Reshaping a minibinder for a DinB-like protein

The starting design was a 65-residue minibinder with two helices and a trailing loop, modeled against a DinB-like domain-containing protein from Actinomycetota. All structures and binding outcomes here were computed, and none was tested experimentally.

Target sequence: MSQTPAELLAAYKSNGKEFAEVAASIPAADLNKAMPGGEWPPAFVIHHMVDAELHFATRYLHILTSDKPTIINFAEEAYPDRTHYSQRSAAESIALYKSIHAVIENILENASESDWERKGVHFELGEIPMKQFFAKAVGHNAEHAQQLRDLMA

Starting binder: MTREERREQREFYERLRRLKIRKLARAEELGKGSEAAARMARRYRESLRELEAAGPANAREEMDN

Backbone model:
């Protein structure tokens, strides 16, 4: 573990702001535009991000409120078709994304040092501390901000 | 690095590898009727290759990235 909770939280705030700004900058005409090479339309990336952040948020909440809770798998590959990404509003997804970030940032800013070491039980990976789940979320936010920039380049 | 640390790295690597293989298989199946799921399958395939190239010593970094 190379980053501290404080460093991760700073990165989370920065990456979240960047993603929201890039997402909001995409013209409406481009949101559901078919992309070359089988790439997702920008709107699909936006819906995926809010869905992922919902799953991560429930992980932090469960870890903070229960002893070694079971961590539900995020079956992201089924979401575009099963939750109808082509019919979802990018504006609604962006608004929810920002709200999740605001709430989670506040909760985790107030988390104690020992809270970060509390664990959930991942089906495949075993016992994983909250810090490690959060580190994944931090990187995931940056990855998809870059994906959006690449789609619009 | 200690023997115990190497064992823990190998165990985590194998668990992560199994998880990626399972996700890839499901995405490939869904991708037979879904372009969006097919895109996920390509991403999972790339991710699995990246993990295998990184090896046990770097597996935790592949989870975080």
């Amino acid at each position: 573990m190379s980053q501290t909770p404080a460093e991760l939280l700073a990165a989370y705030k920065s990456n979240g702001k960047e993603f929201a700004e890039v997402a909001a900058s995409i013209p409406a005409a481009d949101l559901n535009k078919a992309m070359p090479g089988g790439e997702w339309p920008p709107a699909f990336v936006i819906h995926h991000m809010v869905d992922a952040e919902l799953h991560f948020a429930t992980r932090y909440l469960h870890i903070l409120t229960s002893d070694k809770p079971t961590i539900i798998n995020f079956a992201e590959e089924a979401y575009p078709d099963r939750t109808h990404y082509s019919q979802r509003s990018a504006a609604e997804s962006i608004a929810l994304y920002k709200s999740i970030h605001a709430v989670i940032e506040n909760i985790l800013e107030n988390a104690s040092e020992s809270d970060w070491e509390r664990k959930g039980v991942h089906f495949e990976l075993g016992e994983i501390p909250m810090k490690q789940f959060f580190a994944k979320a931090v990187g995931h936010n940056a990855e998809h901000a870059q994906q959006l920039r690449d789609l619009m380049a | 690095m200690t023997r115990e640390e190497r064992r823990e790295q190998r165990e985590f690597y194998e668990r992560l590898r199994r998880l990626k293989i399972r996700k890839l298989a499901r995405a490939e199946e869904l991708g037979k009727g879904s372009e969006a799921a097919a895109r996920m399958a390509r991403r999972y395939r790339e991710s699995l290759r990246e993990l295998e190239a990184a090896g046990p010593a770097n597996a935790r970094e592949e989870m975080d990235n």

The binder's first helix ran from the target's Glu124 and Leu125 to its Glu77. The second lay against the target's Gly37 to Trp40 loop and its Glu76 and Glu77, while the tail reached target Gln132 and Lys136. This design was the first to serve as the current lead, the sequence each candidate was built from and compared with.

The first candidate had glycine in place of Arg26 and glutamate in place of Tyr44. The arginine had formed a salt bridge with target Glu77, and the tyrosine had hydrogen-bonded to target Glu76 and Glu77. This binder was predicted to underperform the current lead by a wide margin and had no reliable pose. Removing a positive charge and adding a negative one probably suited this acidic patch poorly.

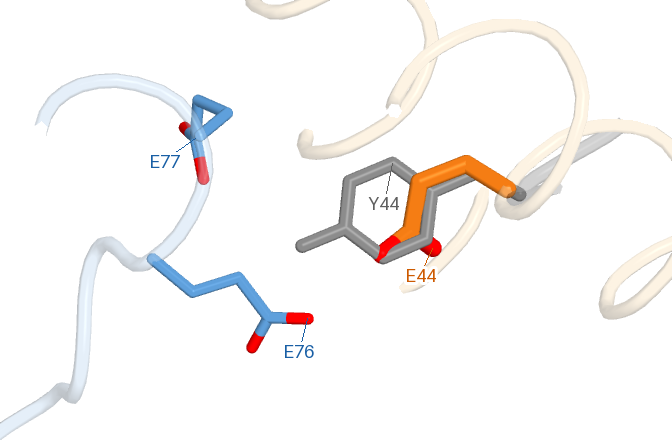
Glutamate in place of Tyr44 near target Glu76 and Glu77, with the old side chain gray, the new one orange and target residues blue. In every panel, a dashed line is a polar contact in that particular model; the text goes by what most predictions agree on, which may be fewer bonds.

Next came glutamine in place of Arg26 and valine in place of Ala27, both of which had rested on target Glu77. The modeled interface bound far worse, with no trustworthy placement. Glutamine cannot form a salt bridge, and branched valine may have crowded a close approach.

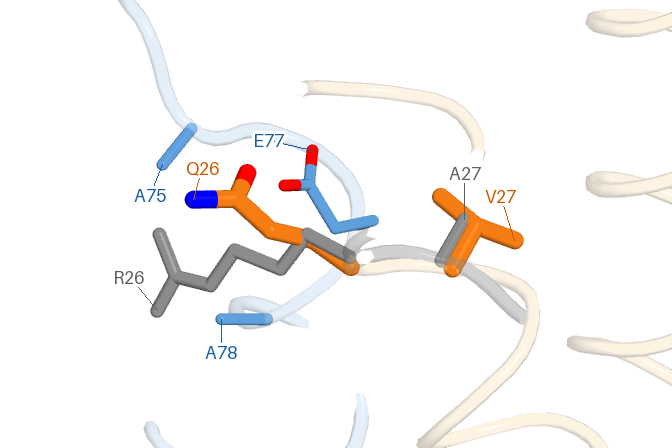
Glutamine in place of Arg26 and valine in place of Ala27, near target Ala75, Glu77 and Ala78.

Aspartate in place of Arg15, which had touched target Leu125, was paired with arginine in place of Ala27, beside target Glu77. The mutations were predicted to loosen binding greatly, leaving the pose uncertain. Aspartate may have been repelled by target Glu124, or arginine may have been too large despite its complementary charge.

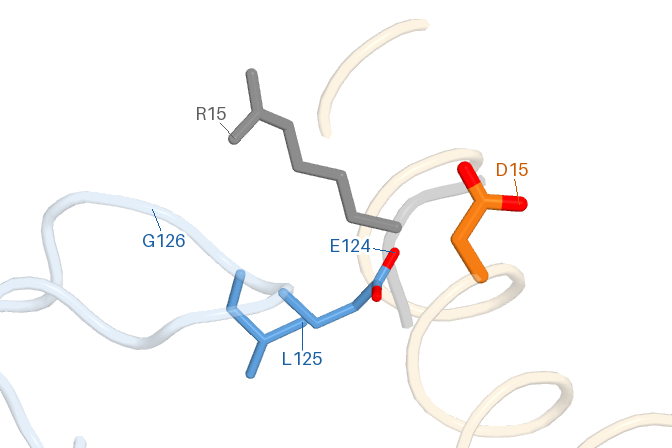
Aspartate in place of Arg15, overlaid on the earlier pose near target Glu124 and Leu125.

Another candidate carried leucine in place of Phe12 and lysine in place of Ala27, giving up side chains that had met target Leu125 and Glu77, respectively. It fell far behind the current lead in predicted binding and found no convincing pose. Crowding at position 27 was again plausible, as was thinner hydrophobic cover from leucine.

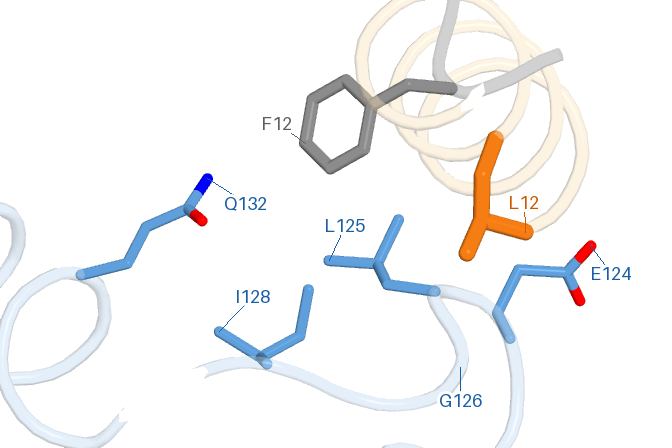
Leucine in place of Phe12, overlaid on the earlier pose near target Leu125 and Ile128.

Leucine in place of Glu14, which had no lasting target contact, came with tyrosine in place of Arg39, which had lain on target Glu39 and Trp40 and formed a salt bridge with the former. The computed interface bound better, and this became the current lead. Tyr39 kept both neighbors and hydrogen-bonded to target Gln147, while Leu14 stayed clear. Binder Asn65 gained hydrogen bonds to target Arg59 and Glu76, and binder Arg43 lost its bridge to target Glu143. An aromatic ring with a polar tip plausibly suited the site, though neither mutation was tried alone.

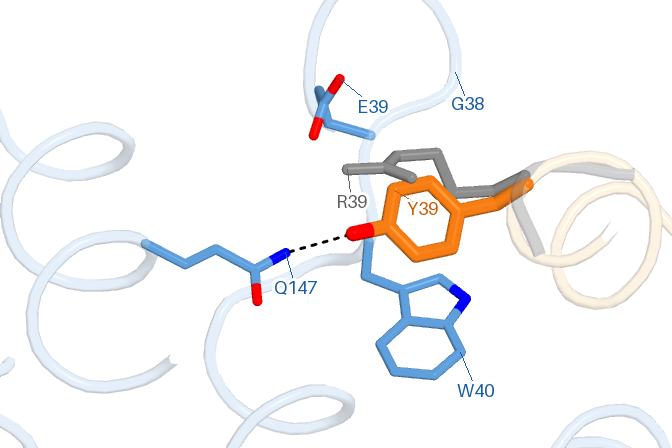
Tyrosine in place of Arg39, with target Glu39, Trp40 and Gln147.

The new lead received tryptophan in place of Arg26, the partner of target Glu77, and methionine in place of Ala36, which had nestled against target Phe44 and Pro80 with a backbone hydrogen bond to target Trp40. Modeled binding loosened sharply. Trp26 touched Glu77 without pairing charges, and Met36 met target Gly38, Trp40 and Phe44 but lost Pro80 and the hydrogen bond. Binder Ala27 and Leu30 also lost contacts, suggesting that the added bulk had shifted the helices.

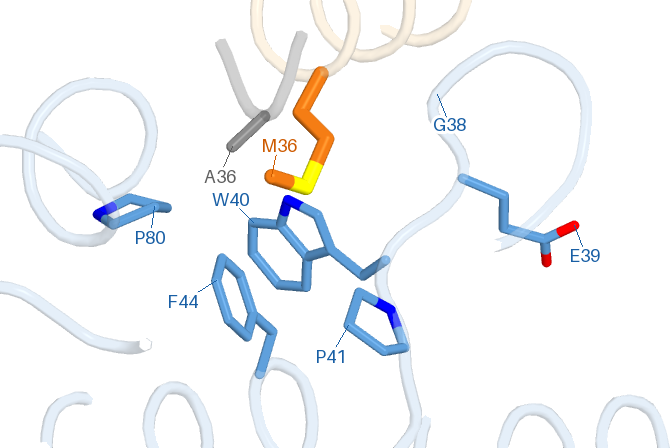
Methionine in place of Ala36, among target Gly38, Trp40, Phe44 and Pro80.

Glutamate in place of Ala27, next to target Glu77, accompanied valine in place of Tyr39, which had spanned target Glu39, Trp40 and Gln147. This binder was expected to underperform the current lead badly, and its position was unresolved. Like charges probably clashed at position 27, and valine lacked tyrosine's reach and hydroxyl.

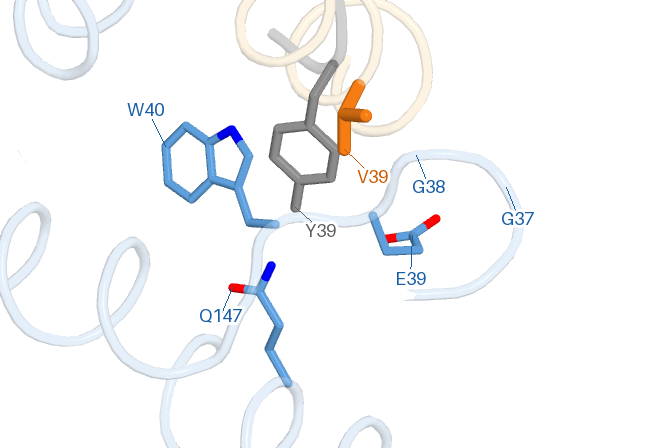
Valine in place of Tyr39, near target Glu39, Trp40 and Gln147.

One candidate combined tryptophan in place of Phe12, then touching target Leu125 and Ile128, with methionine in place of Arg42, which had hydrogen-bonded to the backbone of target Gly37 and Gly38. Its predicted interface bound worse. Trp12 kept the same partners, but Met42 let go of the target, and binder Arg60 lost its hydrogen bond to target Gln132. Methionine's inability to donate bonds to the glycine loop was a likely contributor.

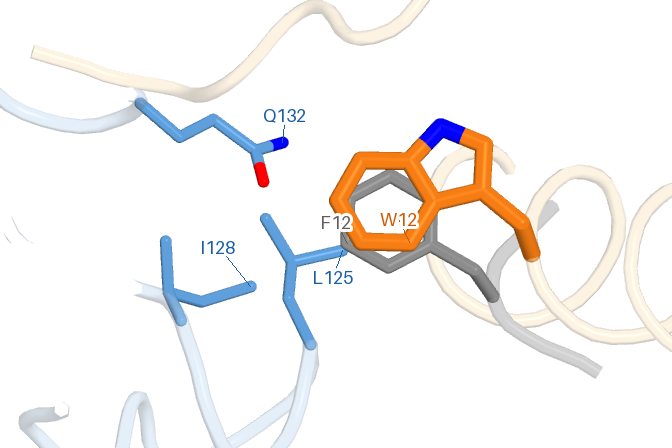
Tryptophan in place of Phe12, with target Leu125, Ile128 and Gln132.

Serine in place of Arg42 and arginine in place of Tyr44 changed the residues bonded to the target's glycine loop and its Glu76 and Glu77, respectively. Together they were predicted to loosen binding severely, with no dependable pose. Serine was probably too short for the loop, and positive charge may have been no substitute for a flat ring at position 44.

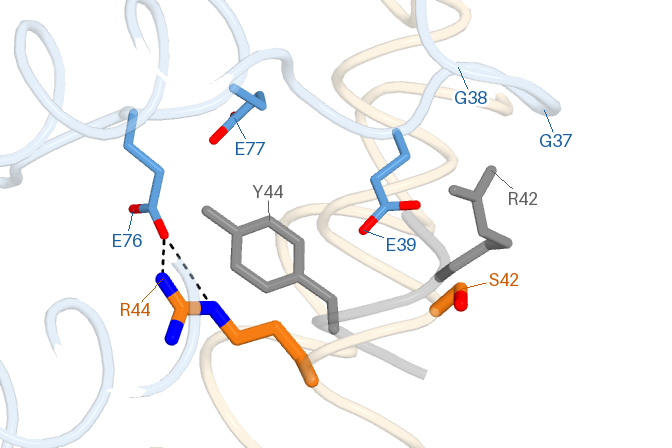
Arginine in place of Tyr44 and serine in place of Arg42, near target Gly37, Gly38, Glu76 and Glu77.

Then came tyrosine in place of Leu16, which had leaned on target Leu125, and proline in place of Arg42, at the target's glycine loop. The binder trailed the current lead by far in computed binding and could not be placed reliably. Proline removes arginine's hydrogen bonds and tends to disrupt helices, and tyrosine may have fitted poorly.

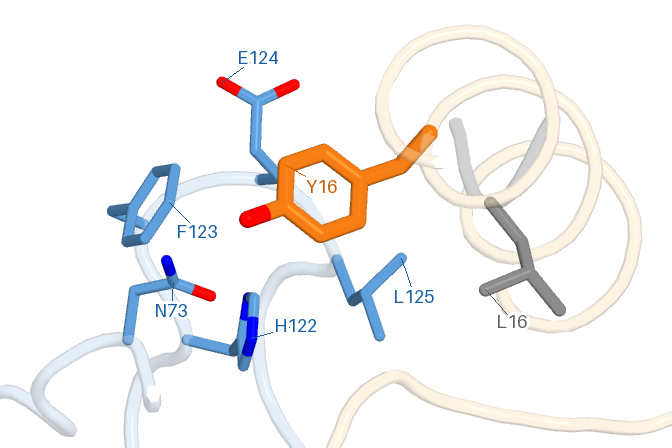
Tyrosine in place of Leu16, overlaid on the earlier pose near target His122 and Leu125.

Asparagine in place of Arg42, again at the target's glycine loop, was joined by asparagine in place of Met63, which had contacted target Leu125, Gln132, Phe133 and Lys136. The modeled interface bound worse. Asn42 made no lasting contact, and Asn63 kept only a backbone hydrogen bond to Lys136. Binder Asn65 also left target His140. Asparagine seemed too short for the first site and too polar for the second.

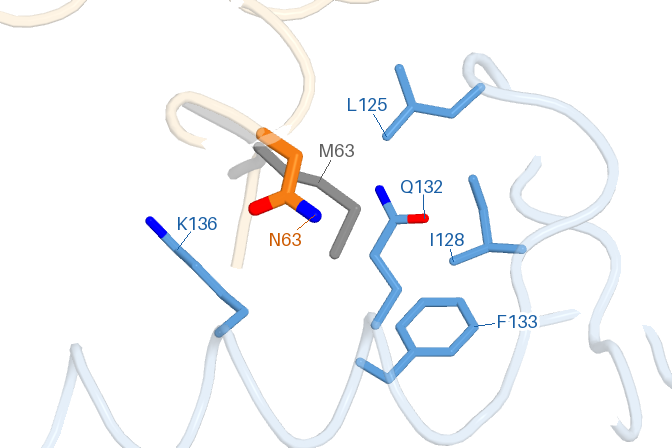
Asparagine in place of Met63, with target Leu125, Gln132, Phe133 and Lys136.

The next candidate had phenylalanine in place of Tyr44, on target Glu76 and Glu77, and lysine in place of Asn65, which had touched target Phe56 and hydrogen-bonded to target Arg59, Glu76 and His140. The mutations roughly preserved predicted binding and were not kept. Phe44 still covered both glutamates, without hydrogen bonds, while Lys65 stayed on Phe56 and His140 and formed a salt bridge with Glu76. The ring may have mattered more than its hydroxyl, or the bridge may have compensated.

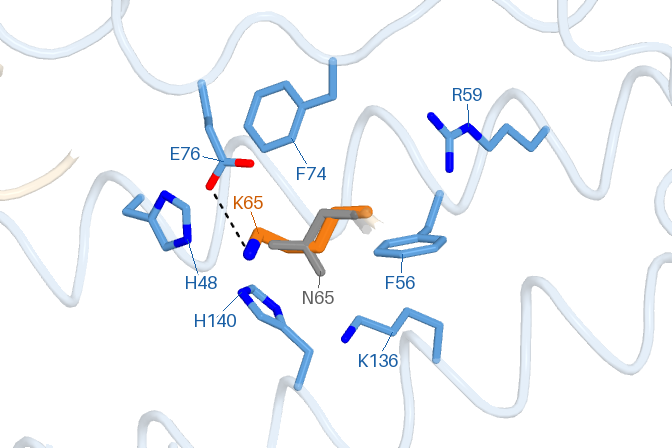
Lysine in place of Asn65, with target Phe56, Arg59, Glu76 and His140.

Methionine in place of Leu16, on target Leu125, came with tryptophan in place of Lys23, which in the current lead only grazed target Asn73, Phe74 and Glu77. This binder was predicted to underperform greatly. Met16 still met Leu125 and Trp23 just brushed Asn73, but binder Phe12, Met63 and Asn65 lost contact with target Ile128, Phe133 and Phe56, respectively. The local changes did not explain so large a drop.

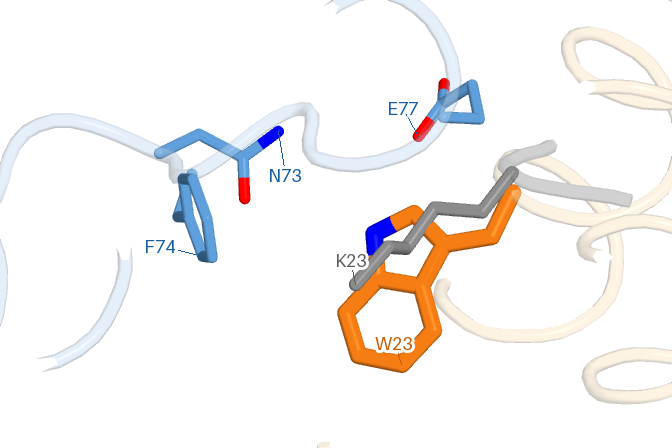
Tryptophan in place of Lys23, near target Asn73, Phe74 and Glu77.

Alanine in place of Arg22 removed the salt-bridge partner of target Glu124, and asparagine in place of Tyr39 removed the ring by target Glu39, Trp40 and Gln147. The computed interface bound much worse, without a credible pose. Like valine, asparagine may have been too short at position 39, though the lost bridge could not be ruled out.

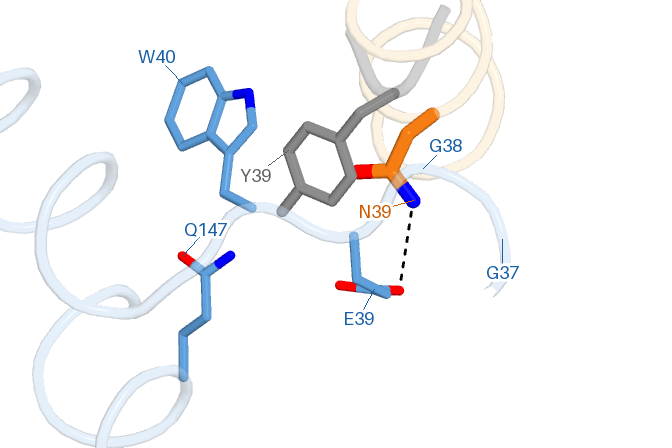
Asparagine in place of Tyr39, near target Glu39, Trp40 and Gln147.

Tyrosine in place of Arg18, by then only skimming target Glu124, was combined with phenylalanine in place of Tyr44, on target Glu76 and Glu77. Modeled binding was about unchanged, so the current lead stayed. Tyr18 settled against Glu124, Phe44 kept its packing, and binder Arg43 regained its bridge to target Glu143. Again the hydroxyl at position 44 looked dispensable.

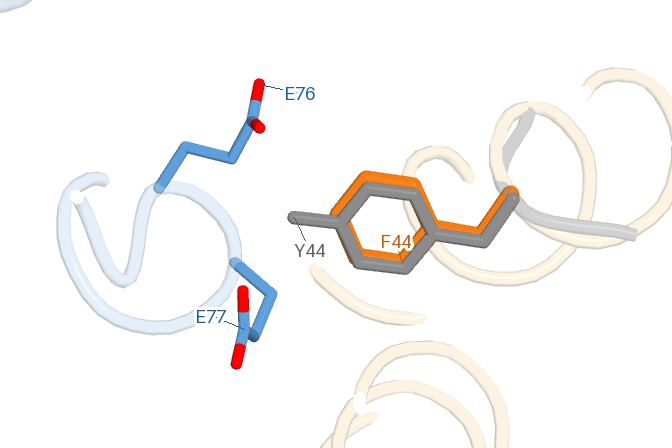
Phenylalanine in place of Tyr44, with target Glu76 and Glu77.

Another candidate carried isoleucine in place of Lys20, which had no persistent target contact, and threonine in place of Asp64, which lightly touched target Lys136. It outperformed the current lead in predicted binding and replaced it. Neither new residue added a contact, but binder Lys23 hydrogen-bonded to the backbone of target Phe74, and binder Arg43 paired with target Glu143. The benefit may have been indirect, through the binder's shape, and could not be assigned to either mutation.

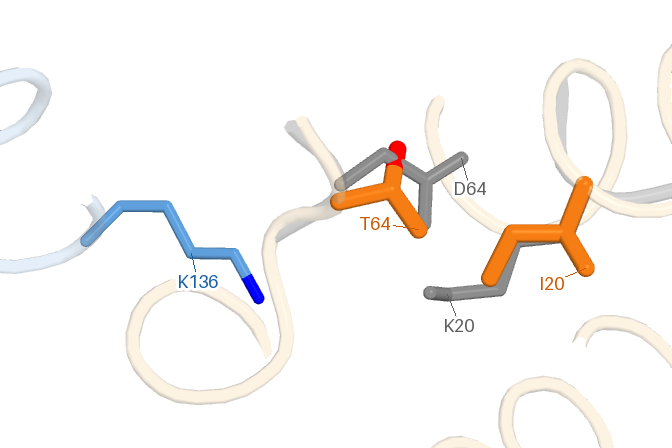
Threonine in place of Asp64 and isoleucine in place of Lys20, with target Lys136.

That lead was given glutamine in place of Arg43, the partner of target Glu143, and lysine in place of Asn58, which had no regular partner. The predicted interface bound much the same, and the mutations were dropped. Neither new side chain engaged the target, suggesting that the Glu143 bridge contributed little.

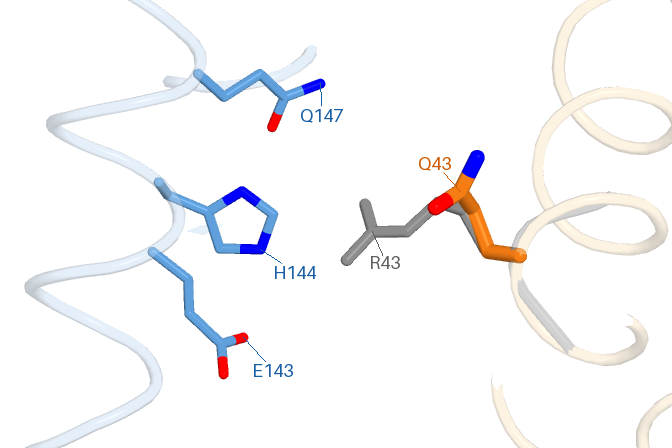
Glutamine in place of Arg43, near target Glu143, His144 and Gln147.

Serine in place of Arg22, bridged to target Glu124, came with proline in place of Glu35, which had no stable contact. The pair roughly preserved computed binding and was not adopted. Neither new residue held the target, so this bridge also seemed expendable. That pointed toward position 39 in the earlier candidate with alanine in place of Arg22.

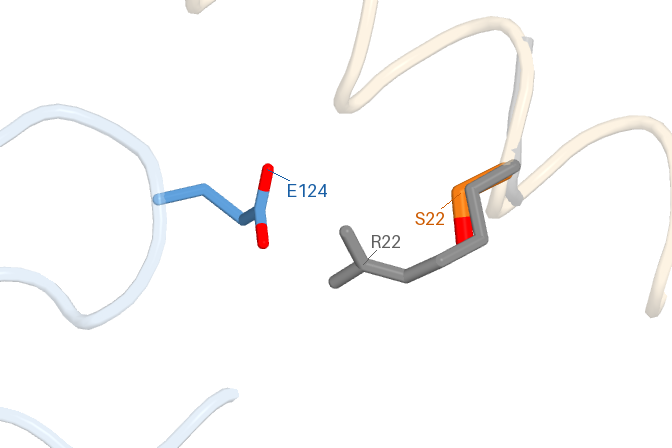
Serine in place of Arg22, near target Glu124.

Proline in place of Arg3 and glutamate in place of Gln9 altered residues that had not consistently touched the target. This binder about matched the current lead in predicted binding and did not replace it. Both positions stayed off the interface, which probably explained the tolerance.

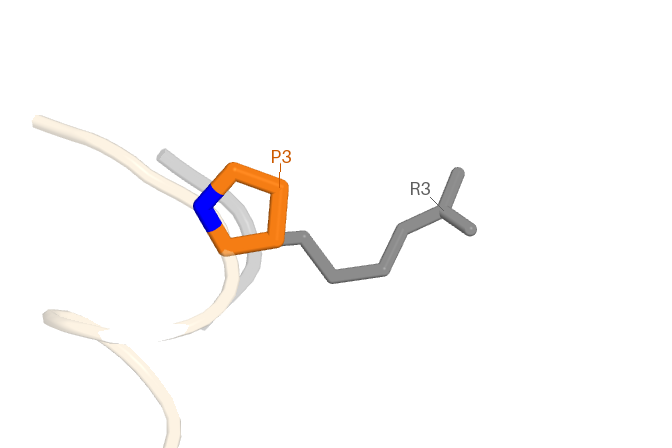
Proline in place of Arg3, with no target residue close enough to draw.

The best design overall carried leucine in place of Glu14, isoleucine in place of Lys20, tyrosine in place of Arg39 and threonine in place of Asp64. It was predicted to bind better than the start, with a confidently modeled interface.

Final binder: MTREERREQREFYLRLRRLIIRKLARAEELGKGSEAAAYMARRYRESLRELEAAGPANAREEMTN

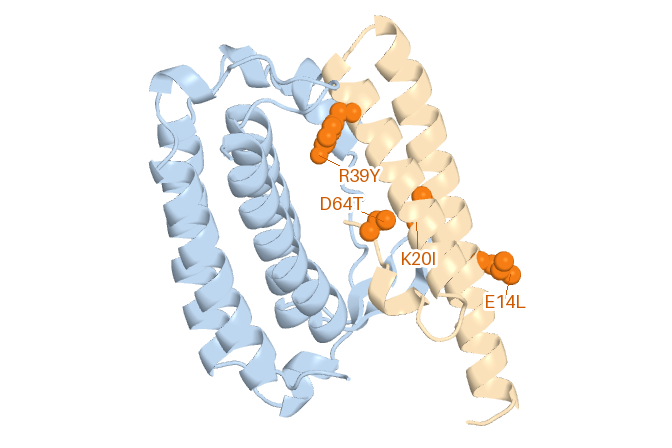
The final complex, with the target pale blue, the binder pale orange and side chains that differ from the start as orange spheres.

Because mutations came in pairs, the preferences of single positions remain inferences. The predictions favored hydrophobic cover for target Leu125 and its neighbors, supplied by binder Phe12, Leu16, Leu19 and Met63. Around target Glu76 and Glu77, they favored positive Arg26, small Ala27 and an aromatic ring at binder position 44, with Lys23 bonding nearby. Along the target's Gly37 to Trp40 loop, they favored small Ala36, Tyr39 with its reach to target Gln147, and the long hydrogen-bond donor Arg42.

The binder's salt bridges from Arg22 and Arg43 looked optional, and its position 65 accepted asparagine or lysine. The predictions argued against enlarging binder positions 23, 27 or 36, shortening 39 or 42, removing the charge at 26, making 63 polar, or trading the ring at 44 for a charged side chain.